Designing a Minibinder for an AAA Family ATPase

A phenylalanine on a beta strand of the target meets both a loop and a helix of the starting binder. The target is an AAA family ATPase from the Terrabacteria group, and the binder is a 79-residue miniprotein. All structures and outcomes here, whether gains, losses or ties, are computational predictions rather than measurements.

Target sequence: MSHGESFFRIAESQFRGNGLYFLDEPEAALSPQRQLALLRKICMCVKNGAQFFIVTHSPILLGIPYAQILSFDEDGIHVTEYEDTDSYLVTSLFINRREYILKQILEDEQSYN

Starting binder: METAKERIRRELASVDRDALAVGPYPGPIFIYHESDGRLTISEALRRLLRHGGKSEEQIEAVMEAIERAADEDDDVIVA

In silico complex, binder last:
């Protein structure tokens, strides 16, 4: 059993319908494909009455349907739409304009008066 | 009568609905996202409870109930 499958099986065995789950960046050490599998499991558990409280920066997990996203910043707590999250915006921009973003990031070290 | 899980859900559901659109649950998924830093689930929960008007003593009691339930109950997991 691979390490990724072992972690995935542990998550499946521990997440039951009607449970109460508090997860701290559960996407860590998961491939994107594994994150989609986790998303599916969460949605199935919620359908059976489970409730999840998740801290994440994953643009995949933030996309869970019907989830309420709370953005935390210095001004307080704000309900946020998926497409307005920094995780979505930065990831989408990078994927769609990779070379442009790399140019901007790598040229930012130059002094500029 | 009221289990630890039920009490914890009730305390979390009492956050001011007008400010956050947070409903009573069995179904919803709350996802906490911090734009400029790292937010732990423990800190997110404390800030949510404080936003809902809980005193620091009430917040501590809820957090301790969560930790105890996670140690004693298969239906409550903190990971």

The phenylalanine is the target's Phe72. Nearby, the binder's helices cover the target's Leu20, Phe22 and Phe53, and its second strand pairs with the target's backbone. Mutations always refer to the binder, and each variant is compared with the running best, initially the starting design.

1. Ile31 to Thr with Asp75 to Arg makes the binder far less likely to bind, by the model. Position 31, in the first strand, only grazes the target with either side chain. Arg75 loses the backbone hydrogen bond that Asp75 makes with the target's Leu20, and the binder shifts, giving up bonds to the target's Asp24 and Asp73. Either mutation could be responsible, and neither is kept.

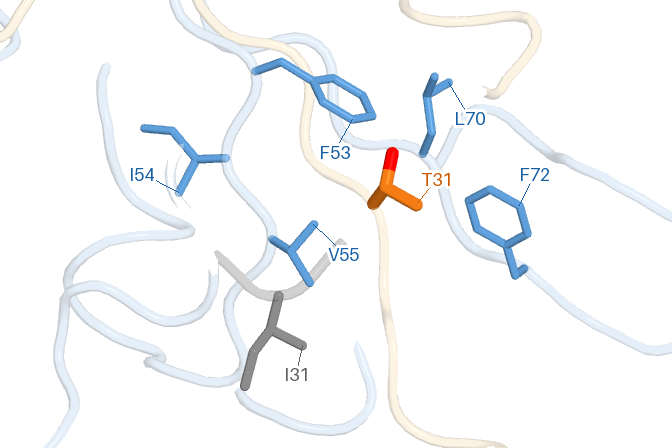
Ile31 to Thr near target Phe53, Val55 and Phe72, with the old binder superimposed on the new pose (old side chain gray, new orange, target blue). Dashes in these pictures mark polar contacts in a single prediction; some don't hold up in repeat predictions, and the text doesn't count them.

2. Pro28 to Ile with Ile31 to Phe raises the modelled likelihood of binding. Before the change, both first-strand positions make only glancing contact. Ile28 now packs against the target's Ile42, Val46, Ile64 and Ala67 and bonds to the Gln68 backbone, plausibly because it has the amide hydrogen that proline lacks. Phe31 lies against the target's Phe53, Val55, Leu70 and Phe72, pairing with the Ile54 and Thr56 backbone. The mutations share the credit, and this variant becomes the running best.

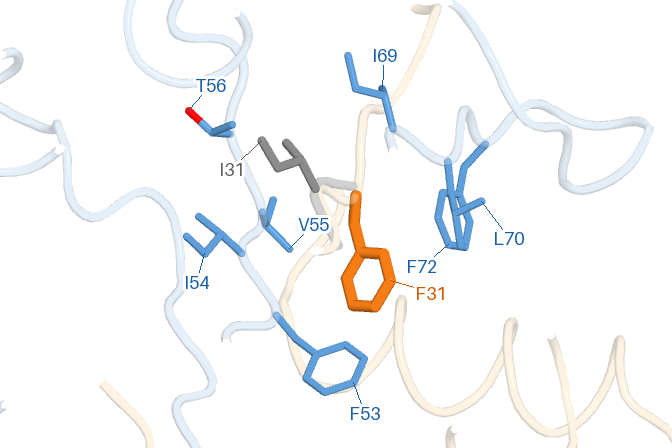
Ile31 to Phe among target Phe53, Val55, Leu70 and Phe72.

3. With Arg9 to Tyr and Ala21 to Gly, the model finds binding about as likely as before. In the first helix, Tyr9 still touches the target's Gln51 but loses arginine's hydrogen bonds and its contact with the target's Leu20. Gly21 drops a backbone bond to the target's Gln68. Small gains elsewhere may compensate. The running best stands.

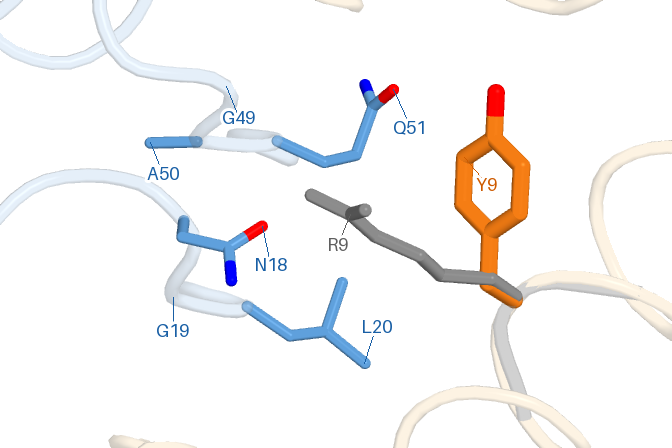
Arg9 to Tyr beside target Leu20, Gly49 and Gln51.

4. Gly27 to Ala leaves the predicted chance of binding essentially unchanged. This loop residue keeps its backbone bond to the target's Phe52, and the added methyl group reaches Val46. There is apparently room for a side chain but little reward, so glycine stays.

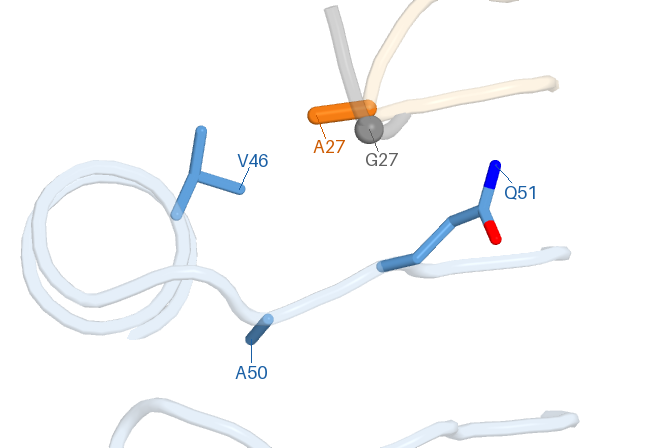
Gly27 to Ala near target Val46, Ala50 and Gln51.

5. The variant carrying Ile29 to Val and Ile41 to Glu is less likely to bind, by the model. Val29 preserves isoleucine's strand contacts. Glu41, in the second helix, keeps contact with the target's Phe22 but loses Phe53, Val55 and a backbone bond to Asp24. It also brings a negative charge close to that aspartate, making it the likelier cause. Both mutations are discarded.

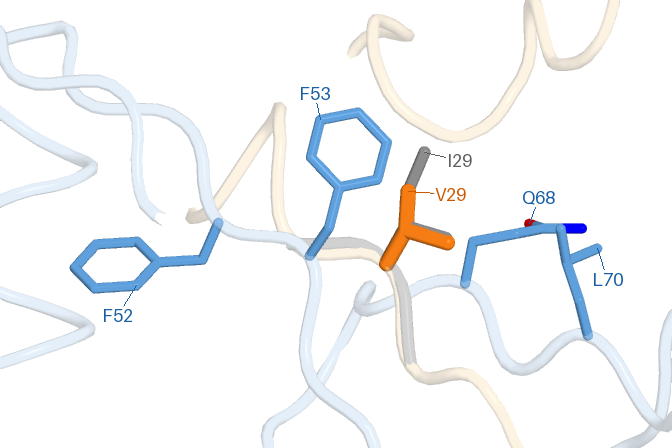
Ile29 to Val beside target Phe52, Phe53 and Leu70.

6. Phe30 to Leu makes no appreciable difference to predicted binding. Leucine retains the backbone pairing with the target's Gln68 and Leu70 and the packing against Ile54, Leu62, Ala67 and Ile69, though it no longer reaches Thr56, Leu61 or Ile64. A smaller hydrophobic side chain seems sufficient, but the running best keeps Phe30.

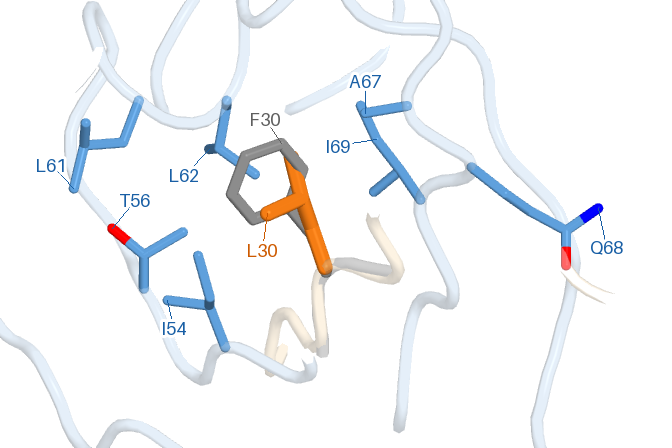
Phe30 to Leu among target Ile54, Leu61, Leu62 and Ile69.

7. Gly27 to Gln with Glu34 to Asp yields a variant about as likely to bind, by the model. Gln27 adds hydrogen bonds to the target's Val46 and Ala50 backbone. In the loop after the first strand, Asp34 loses glutamate's bonds to the target's Ser71, His78 and Phe72, and trades one acidic neighbor, Asp73, for another, Asp86. The effects may cancel, and neither mutation is adopted.

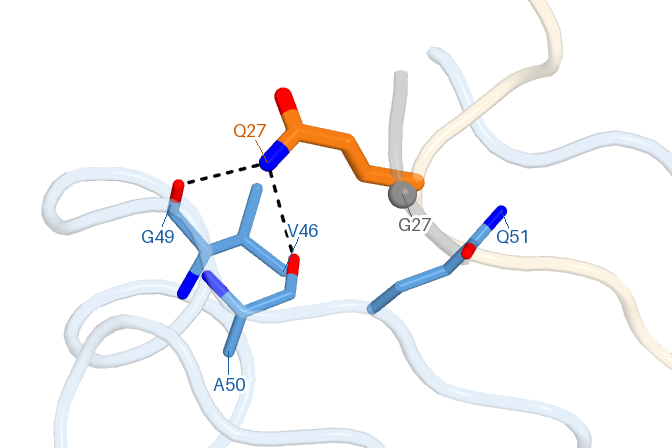
Gly27 to Gln near target Val46, Gly49 and Ala50.

8. After Arg47 to Gln, the computed likelihood of binding holds steady. Both side chains pack on the target's Phe72 from the second helix, but only arginine bonds to the Asp73 backbone. That bond therefore seems dispensable. Arg47 remains.

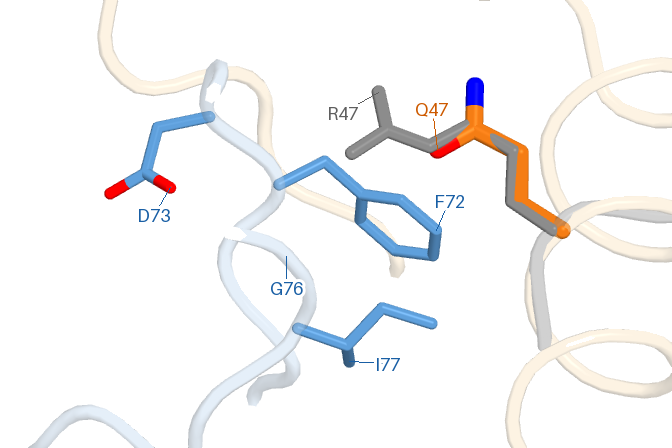
Arg47 to Gln beside target Phe72 and Asp73.

9. Leu20 to Phe makes binding more likely, by the model. In the running best, this first-helix leucine has no stable contact with the target. The larger ring reaches the target's Leu70, Ile77 and Val79, and covering this hydrophobic patch probably explains the gain. As the only mutation, Phe20 earns the credit and joins the running best.

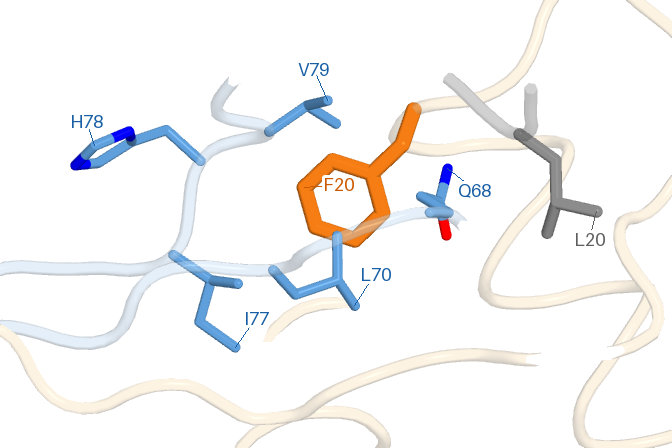
Leu20 to Phe near target Leu70, Ile77 and Val79, with the old binder superimposed on the new pose.

10. Leu39 to Tyr lowers the modelled chance of binding. From its loop, leucine rests against the target's Phe72, whereas tyrosine merely brushes Phe72, Val55 and Asp24. A new salt bridge from the binder's Arg38 to the target's Glu25 does not offset the change. Fit seems to matter more than size here, and Leu39 is retained.

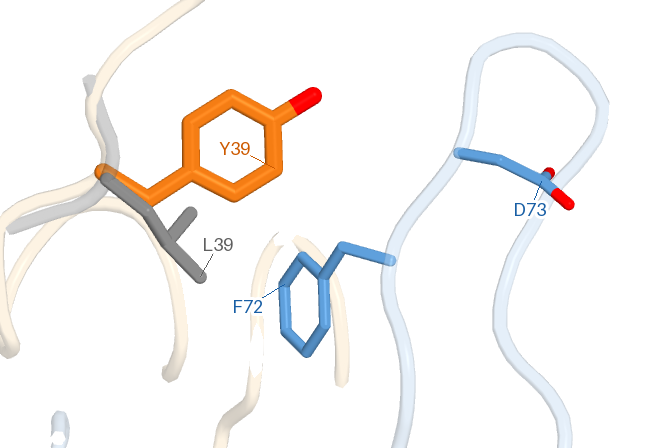
Leu39 to Tyr beside target Phe72 and Asp73.

11. Combining Phe31 to Leu with Arg47 to His leaves the binder less likely to bind, by the model. Leu31 loses contact with the target's Phe53 and the backbone bond to Thr56. His47 still touches the target's Phe72 but no longer bonds to Asp73 or Gly76. Since Gln47 is tolerated in variant 8, suspicion falls on the lost phenylalanine, without proof. The running best is unchanged.

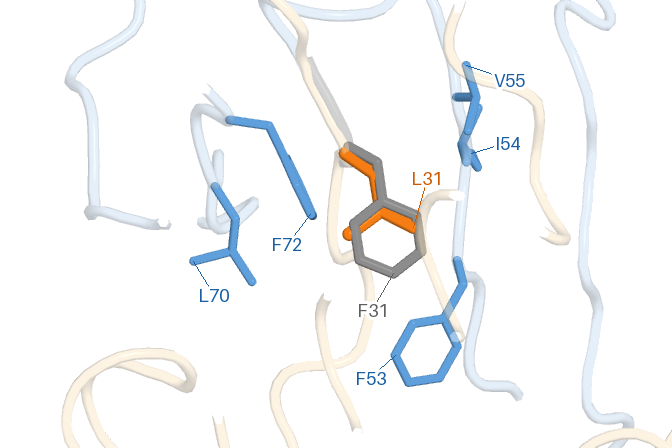
Phe31 to Leu among target Phe53, Val55, Leu70 and Phe72.

12. Phe31 to Thr with Arg47 to Asn reduces the predicted likelihood of binding. Thr31 abandons the target's Phe53 and Val55 and pairs with the Leu70 and Phe72 backbone instead of Ile54 and Thr56. The binder's Pro26 takes over Gly27's bond to the target's Phe52, suggesting that the strand slips out of register. Asn47 also loses arginine's hydrogen bonds, so the cause is not isolated. Neither mutation is kept.

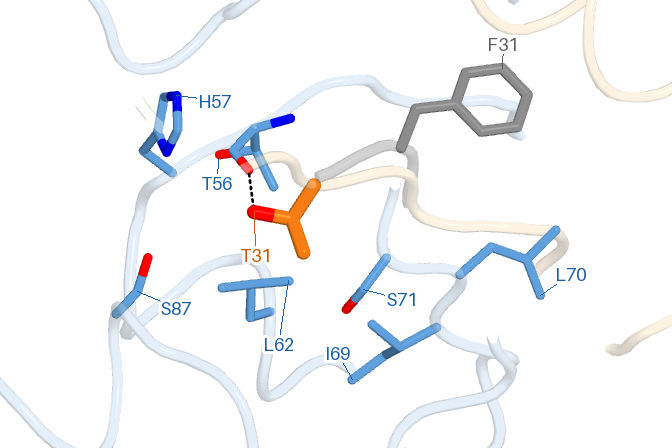
Phe31 to Thr near target Thr56, Leu62, Leu70 and Ser71, with the old binder superimposed on the new pose.

13. For Tyr25 to His with Leu39 to Pro, the model rates binding less likely. Both loop positions lose a partner: His25 leaves the target's Gln51, and Pro39 leaves Phe72. The latter echoes variant 10, although either loss could contribute. The running best stands.

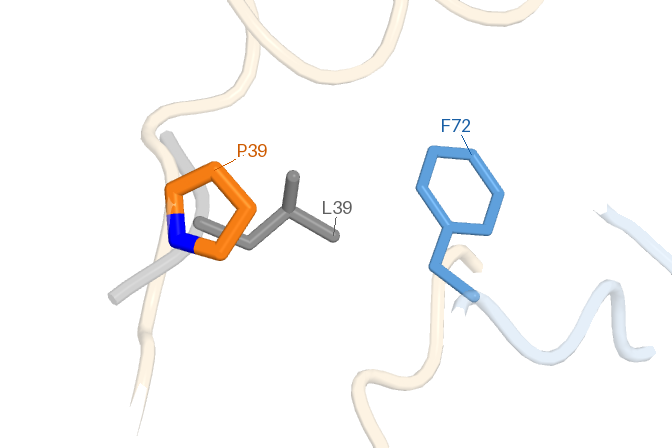
Leu39 to Pro near target Phe72.

14. With Asp16 to Val and Ala79 to Met, the binder is more likely to bind, by the model. First-helix position 16 goes from faint contact to no stable contact. At the end of the second strand, Met79 keeps alanine's backbone pairing and its contact with the target's Phe7, while extending to Ile10, Phe15 and Leu23. This added hydrophobic packing is the more evident explanation, though the mutations are not tested separately. Both enter the running best.

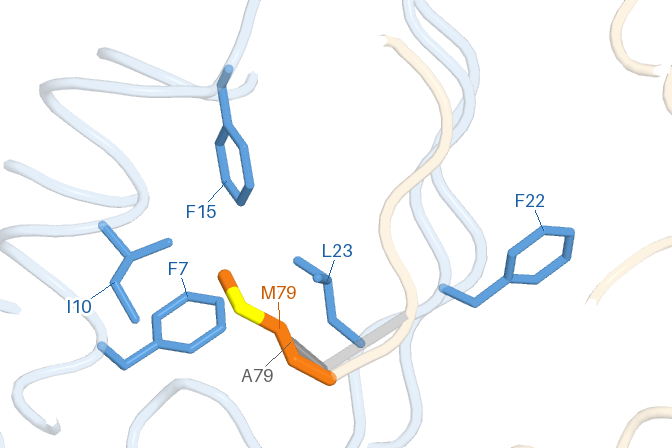
Ala79 to Met among target Phe7, Ile10, Phe15 and Leu23.

15. Phe30 to Pro with Phe31 to Tyr makes predicted binding less likely. Both positions lose their close packing and their backbone bonds, to the target's Gln68 and Leu70 on one side and Ile54 and Thr56 on the other. Proline cannot donate a backbone hydrogen bond and may disrupt the strand, so tyrosine cannot be judged separately. Both phenylalanines stay.

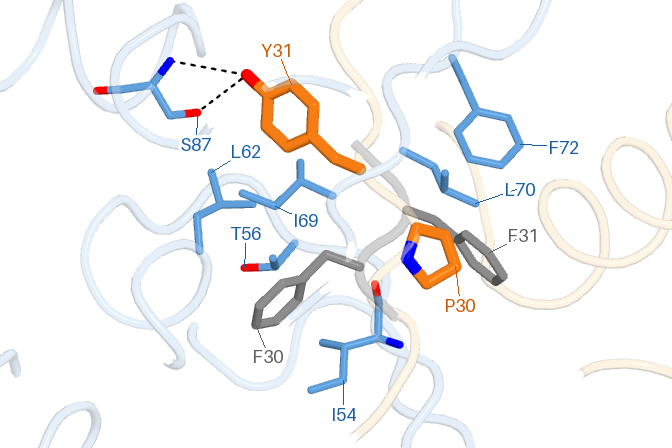
Phe30 to Pro and Phe31 to Tyr near target Ile54, Thr56, Leu70 and Phe72.

16. The variant with Tyr32 to Gln and Ala44 to Asn is less likely to bind, by the model. Gln32 keeps its strand pairing and bonds to the target's Ser71, but loses tyrosine's packing on His57, Leu62 and Ser87 and its bonds to the Asp86 and Ser87 backbone. In the second helix, Asn44 still touches the target's Phe72 and now meets Val55, placing a polar group against hydrophobic residues. Either change could be costly, and both are dropped.

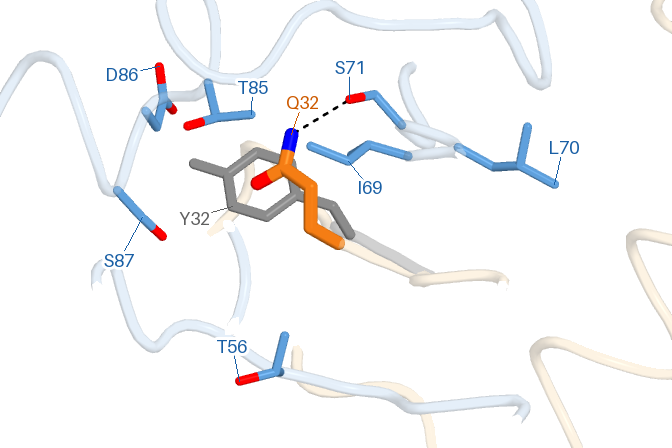
Tyr32 to Gln near target Ser71, Thr85, Asp86 and Ser87.

The best design overall is variant 14, which carries Val16, Phe20, Ile28, Phe31 and Met79. By the model, it is far more likely to bind than the starting design, and its interface is predicted with confidence.

Final binder: METAKERIRRELASVVRDAFAVGPYPGIIFFYHESDGRLTISEALRRLLRHGGKSEEQIEAVMEAIERAADEDDDVIVM

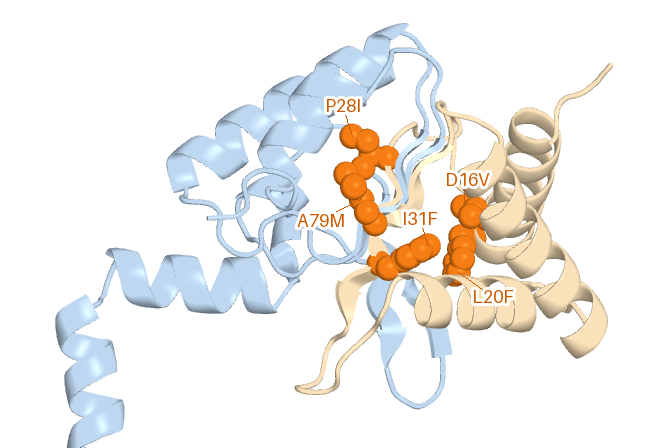
The final complex, with the target pale blue, the binder pale orange and side chains that differ from the start as orange spheres.

For this target, the predictions favor backbone pairing reinforced by hydrophobic packing. Binder residues 27 to 32 run between two target strands, pairing with Phe52 to Thr56 on one side and Gln68 to Phe72 on the other. The favored pattern is isoleucine at 28, a branched hydrophobic residue at 29, phenylalanine or leucine at 30, phenylalanine at 31 and tyrosine at 32, though several of these preferences rest on paired mutations. The binder's second strand pairs with the target's Leu20 to Asp24, ending in a long hydrophobic side chain at 79.

Around the strands, the model prefers an aromatic ring at binder position 20, leucine at 39 against the target's Phe72, and isoleucine at 41 over Phe22 and Phe53. Positions 9, 27 and 47 appear more tolerant. The predictions argue against proline within the first strand, smaller side chains at 31, tyrosine or proline at 39, an acidic residue beside the target's Asp24, and changes that break the backbone pairing.